Biochemist: The target is the bacterial 3-hydroxyacyl-[acyl-carrier-protein] dehydratase FabZ: MSVAHTQTELMENNNPSEISLDQIMRLLPHRPPMLMVERLINVISGESAVGIKTISDEEWYFQGHFPQKPVMPGVMIIEALAQTAATLAMHSINLYDKEHLVYFMGIDEARFRKMVLPGSILHLEVTRTHRRGNVWRFKGVAKVNGEIVAEAIKTAMISDK

The starting minibinder is: GKEEEEAYKNLEKFAKKMGVSLKEALILLIEYLIIEDPEKEKELDKILEEVKKEDGTDEKTIKKYLIKAYKISPKQFNKFFAS

A model of the two together, with the target as the first chain:
């Protein structure tokens, strides 16, 4: 009764397949308006996750990109994929509430397939393809309504010192 | 040589950016090469283990391993420092 209610609340707050916004902010230094991920779902620690980002018409970059034709810049989609990957990596090695440096080495095989417009909900699918020590390699695929809008391969280096 | 000296200075800049020692920066470089050039993993693993066992981090030692890493994986070595 009391124990069951408490465990239900803790399970909901500690769902291992999800990472909340509050948890993301404890893993990443990014803050609005540069924080590009609202939550992660389908989290498999060390392996994969899906970042979620609602692209409203209020996004700061739409003022300049472009005033008469708002389109999410490709570099911002790649940034969102990178933040999702970094969150998964930091979560997977339990680096909450610590000062860390994540350094991303360029972009490999970036492709932009479709425009992302205001009102879109980005699904930022990231998969760790390789890891050696503190170096992680990710494949990222961004989707809207199940259709691929962008993809990239990124290598990240994590400093825990 | 000039190229050897430039690689050392680039590693110093990277180490400072990451807040790590030169030895740790060299380890990160070799780990990166293993990830990006998997056909060379066995050769790179050998030098990685040698680096991990090194007590010294003097300039000669660091340059020695930078040369070895470059010879094994020159394309990915250059890519690491180009970013």
């Amino acid at each position: 009764m009391s124990v069951a209610h408490t465990q239900t609340e803790l399970m909901e707050n500690n769902n291992p397949s999800e990472i909340s916004l509050d948890q993301i902010m404890r893993l990443l230094p990014h803050r609005p308006p540069m924080l590009m991920v609202e939550r992660l779902i389908n989290v498999i620690s060390g392996e994969s996750a899906v970042g979620i980002k609602t692209i409203s018409d209020e996004e700061w970059y739409f003022q300049g990109h472009f005033p008469q034709k708002p389109v999410m810049p490709g570099v911002m989609i790649i940034e969102a994929l990178a933040q999702t990957a970094a969150t998964l990596a930091m979560h997977s090695i339990n680096l909450y509430d610590k000062e860390h440096l994540v350094y991303f080495m360029g972009i490999d095989e970036a492709r932009f397939r479709k425009m992302v417009l205001p009102g879109s909900i980005l699904h930022l699918e990231v998969t760790r393809t390789h890891r050696r020590g503190n170096v992680w390699r990710f494949k990222g695929v961004a989707k809207v309504n199940g259709e691929i809008v962008a993809e990239a391969i990124k290598t990240a280096m994590i400093s825990d010192k | 040589g000039k190229e050897e000296e430039e690689a050392y200075k680039n590693l110093e800049k990277f180490a400072k950016k990451m807040g790590v020692s030169l030895k740790e920066a060299l380890i990160l470089l070799i780990e990166y090469l293993i990830i990006e050039d998997p056909e060379k993993e066995k050769e790179l693993d050998k030098i990685l283990e040698e680096v991990k066992k090194e007590d010294g981090t003097d300039e000669k030692t660091i340059k020695k391993y930078l040369i070895k890493a470059y010879k094994i994986s020159p394309k990915q070595f250059n890519k690491f420092f180009a970013s």

Structural biologist: All structures and binding effects here are model predictions, so experiments might show something different.

Biochemist: The first trial changes the binder's L to Q at position 28 and Y to F at 32, both in helix 2. What happens?

Structural biologist: It ranks lower than the starting design, which remains our template. F32 keeps tyrosine's contacts with target M105, T155 and M157. But where leucine rested against target N134, the polar Q28 only grazes the surface, and binder E31 loses its hydrogen bond to the N134 backbone. That loosening may explain the drop.

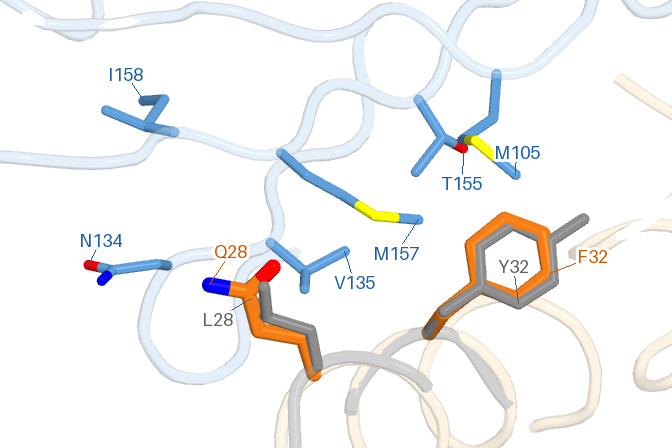
Y to F at 32 and L to Q at 28 near target M105, N134 and M157, with old side chains gray, new ones orange and target residues blue. Each close-up shows one of several predicted models, with close polar atoms joined by dashes; the discussion ignores those that don't recur across predictions.

Biochemist: What about Y to W at 32 with I to E at 35?

Structural biologist: That ranks far lower, with no reliable docked structure. Binder I35 normally lies against target H130, R131, R132, V135 and R137. Despite those arginines, the site may need a hydrophobic group more than a charge, or tryptophan may be too bulky at 32.

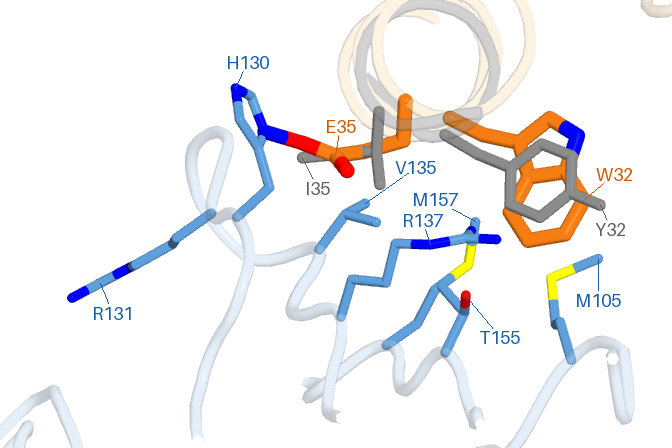
I to E at 35 and Y to W at 32, with target M105, H130, V135 and R137.

Biochemist: And M to I at 18, in helix 1, with S to H at the terminal position 83?

Structural biologist: The modelled interface improves, and this becomes the template. I18 keeps methionine's contacts with target L101 and Y103, though a backbone hydrogen bond to target S159 goes. H83 brushes target Y103 and G106, giving up serine's backbone bond to Y103, and binder Y32 leaves target M157. The less flexible isoleucine may suit its hydrophobic patch, but the contacts don't readily explain the gain.

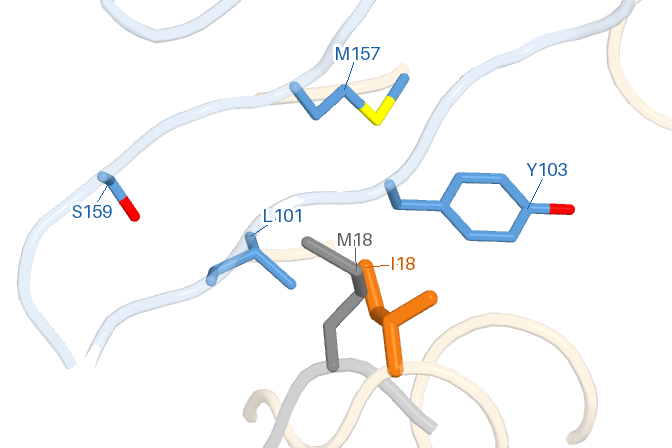
M to I at 18, with target L101, Y103, M157 and S159.

Biochemist: Next, K to P at 17 and I to L at 35?

Structural biologist: The pair is predicted to weaken binding. K17 lay against target Y103 and hydrogen-bonded to it; proline does neither and tends to disrupt helices. L35 keeps target H130, V135 and R137 but misses R131 and R132. Either loss could outweigh binder Y32 regaining target M157.

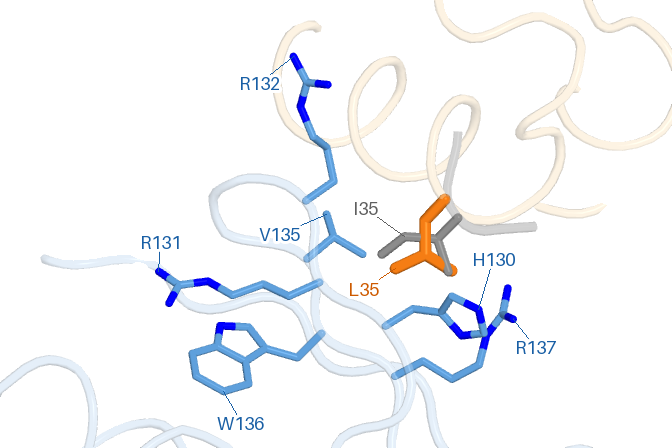
I to L at 35, with target H130, R131, R132, V135 and R137.

Biochemist: How about I to V at 18 and L to Y at 28?

Structural biologist: It ranks lower. V18 keeps its partners and adds target M157, while Y28 adds target N134 to leucine's current contact with M157. Binder F80, however, loses M157, so the new contacts may come at the expense of an existing fit.

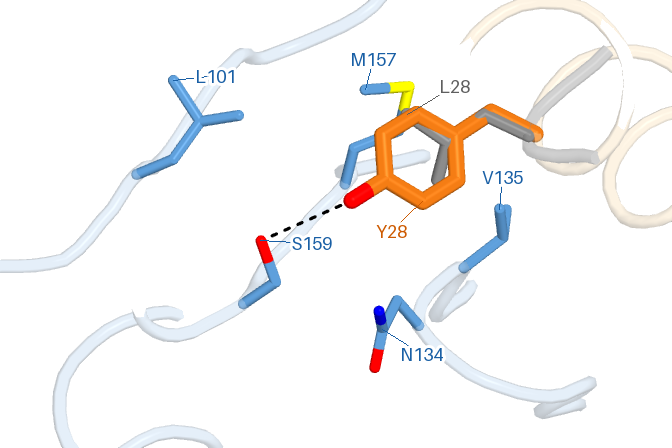
L to Y at 28, with target L101, N134 and M157.

Biochemist: What do F to M at 14 and L to R at 28 do?

Structural biologist: The modelled interface deteriorates sharply. The F14 ring sat against target Y103 and M157, whereas methionine only skims M105 and M157. Binder I18 also shifts from target L101 to M157. R28 reaches target N134 and hydrogen-bonds to the I158 backbone, apparently too little to offset the lost aromatic packing.

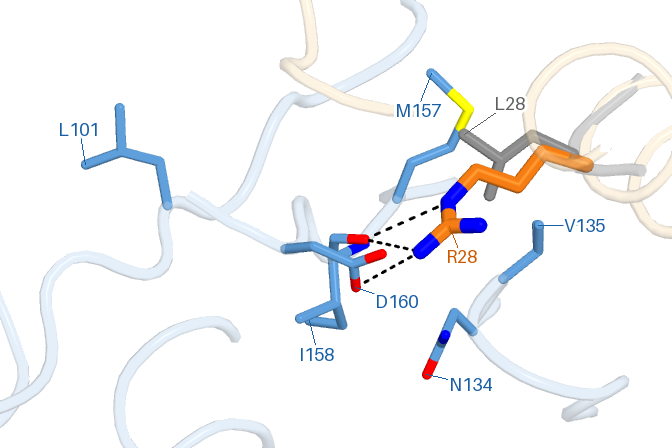
L to R at 28, with target N134, M157 and I158.

Biochemist: And E to R at 31 with Y to K at 32?

Structural biologist: This ranks far lower, and no trustworthy binding arrangement emerges. E31 lay along target R132, G133 and V135 and hydrogen-bonded to the N134 backbone. Arginine there may repel R132, while lysine at 32 would bring a charge to the target's nonpolar M105.

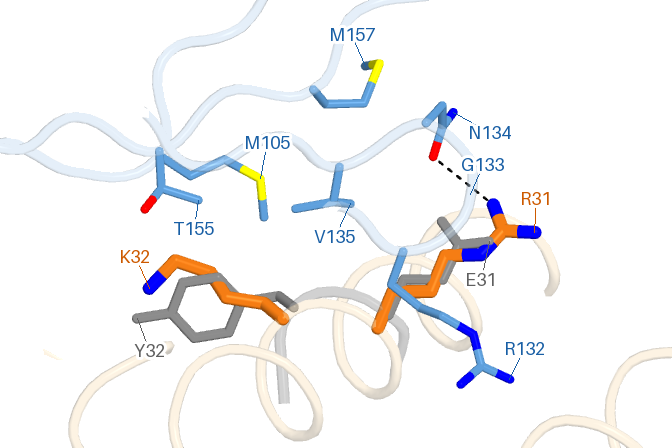
E to R at 31 and Y to K at 32, with target M105, R132 and N134.

Biochemist: What of Y to V at 32 and H to P at 83?

Structural biologist: They are predicted to destabilize the complex greatly. Valine keeps target M105 but trades T155 for V135, P83 has no lasting contact, and binder E31 loses target G133. Valine may fill the ring's space poorly, and it is less suited to helices.

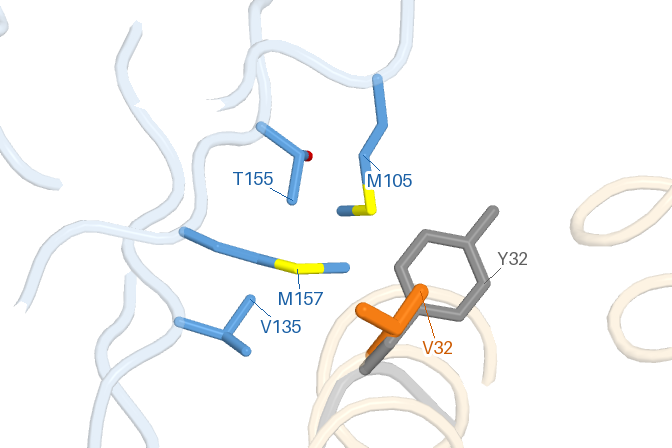
Y to V at 32, with target M105, V135, T155 and M157.

Biochemist: Now E to D at 3, in helix 1, and Q to A at 76, in helix 5?

Structural biologist: The design ranks higher, so both substitutions enter the template. Neither position holds a contact with the target, before or after. Binder H83 settles against target G106, while binder E36 loses a hydrogen bond to target T155. Any benefit seems indirect, and the contacts leave it unexplained.

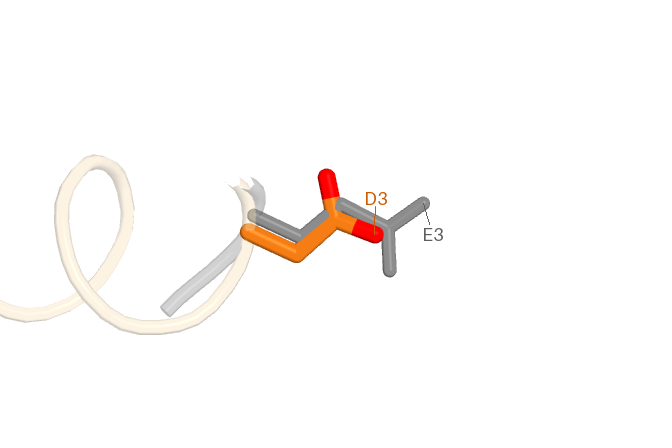
E to D at 3, with no target residue near enough to draw.

Biochemist: Then V to I at 20, in a loop, and I to H at 34?

Structural biologist: Predicted binding weakens considerably. Position 20 stays off the target. I34 leaned on target R132, but histidine meets H130 instead, and binder I18 loses target L101. A nonpolar side chain may fit better along the arginine's hydrocarbon stem.

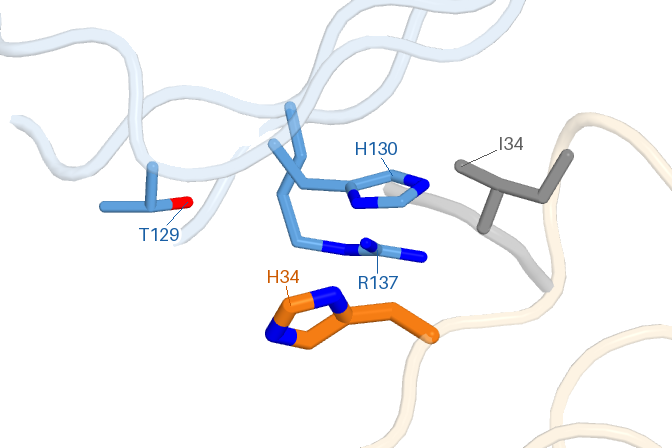
I to H at 34, with the old binder overlaid on the new pose, near target T129, H130 and R137.

Biochemist: What follows from N to K at 10 and Y to K at 70?

Structural biologist: The ranking is about the same, and the template stays. Neither the old nor the new residues engage the target, which probably explains the tolerance.

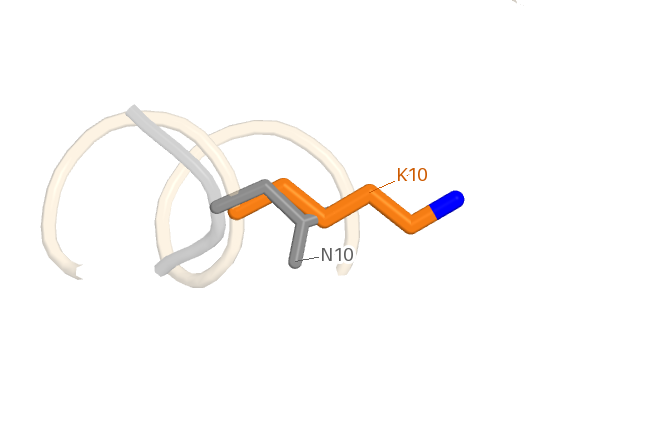
N to K at 10, with no target residue within drawing range.

Biochemist: And K to E at 2 with E to K at 12?

Structural biologist: The modelled interface is essentially unchanged, so we keep the template. These opposite charge reversals lie in helix 1, and neither makes a steady contact with FabZ.

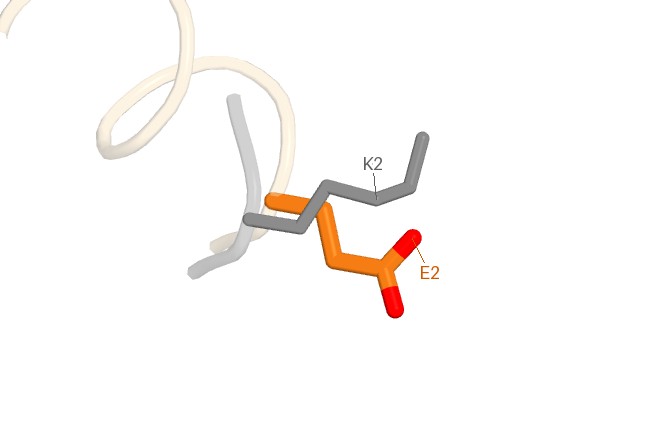
K to E at 2, with no target residue close enough to show.

Biochemist: How do I to Y at 18 and E to S at 31 fare?

Structural biologist: They are predicted to destabilize the complex. Serine still touches target R132 and V135 but loses G133 and the N134 backbone bond. Y18 keeps target Y103 but not L101, and binder K17 lets go of Y103, perhaps displaced by the larger ring.

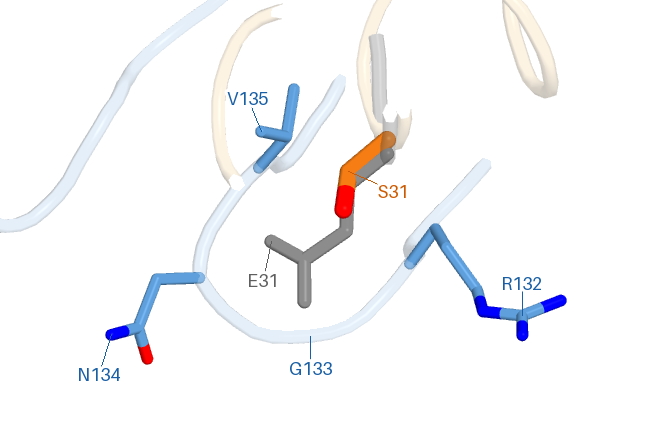
E to S at 31, with target R132, G133, N134 and V135.

Biochemist: Suppose E to S at 31 comes with D to E at 45, in helix 3?

Structural biologist: That also ranks lower. S31 shows the same losses. E45 preserves aspartate's salt bridge to target R132, but binder E41 loses its own, and binder I18 leaves target L101. Serine may be too short at 31, though neither trial isolates it.

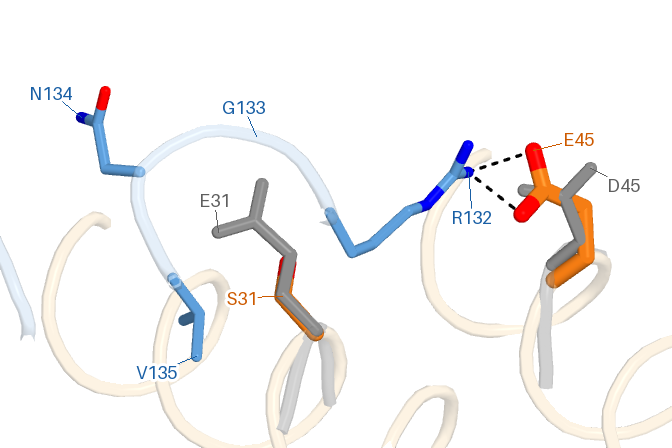
E to S at 31 and D to E at 45, with target R132, G133, N134 and V135.

Biochemist: And G to W at 19, in a loop, with Y to L at 32?

Structural biologist: The modelled interface deteriorates. Despite its size, W19 only grazes target L101 and K161. L32 keeps target M105 and trades T155 for V135 and M157. Binder I18 and H83 lose target L101 and G106, respectively, suggesting a disturbed fit.

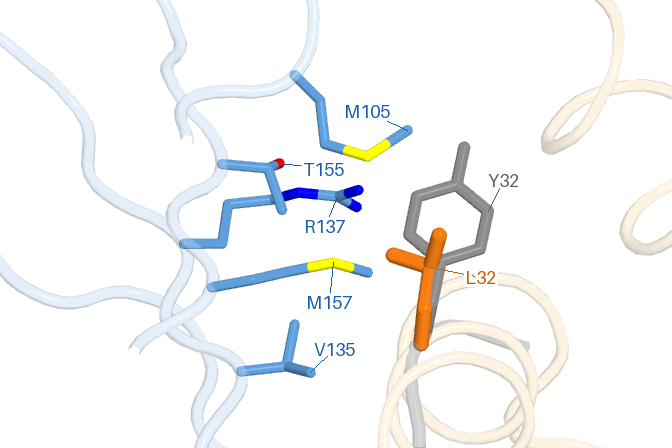
Y to L at 32, with target M105, V135, T155 and M157.

Biochemist: Which design is best overall?

Structural biologist: The template carrying E to D at 3, M to I at 18, Q to A at 76 and S to H at 83. It ranks far higher than the start, and its interface is predicted with confidence: GKDEEEAYKNLEKFAKKIGVSLKEALILLIEYLIIEDPEKEKELDKILEEVKKEDGTDEKTIKKYLIKAYKISPKAFNKFFAH

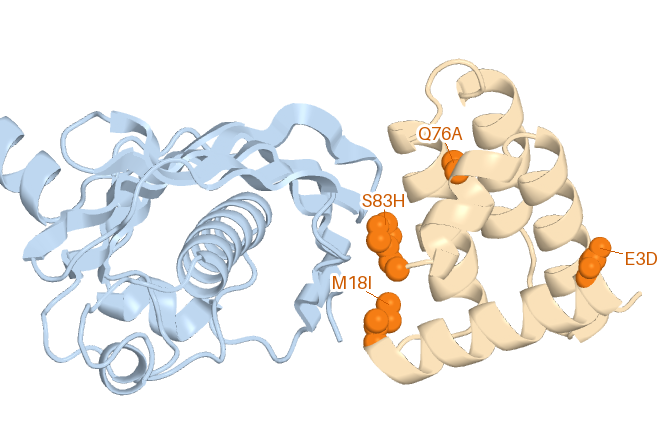
The final complex, with the target pale blue, the binder pale orange and side chains differing from the start as orange spheres.

Biochemist: So what does this target want from a binder?

Structural biologist: The predictions favor hydrophobic cover for target L101, Y103, M105 and M157. The binder supplies aromatic rings at F14, Y32 and F80 and branched side chains at I18 and L28, while K17 hydrogen-bonds to Y103 and H83 rests on M105 and G106.

For the target's basic stretch from H130 to R137, they favor isoleucines at binder positions 34 and 35, with acids nearby: E31 bonding to the N134 backbone, E36 pairing with R137, and E41 and D45 with R132.

Substitutions came in pairs, so individual effects remain inferences. Still, the predictions argue against replacing Y32 or L28, shortening or reversing the charge of E31, losing the F14 ring, or putting proline at 17 or polar groups at 34 and 35. Noncontacting positions 2, 10, 12 and 70 appear more tolerant.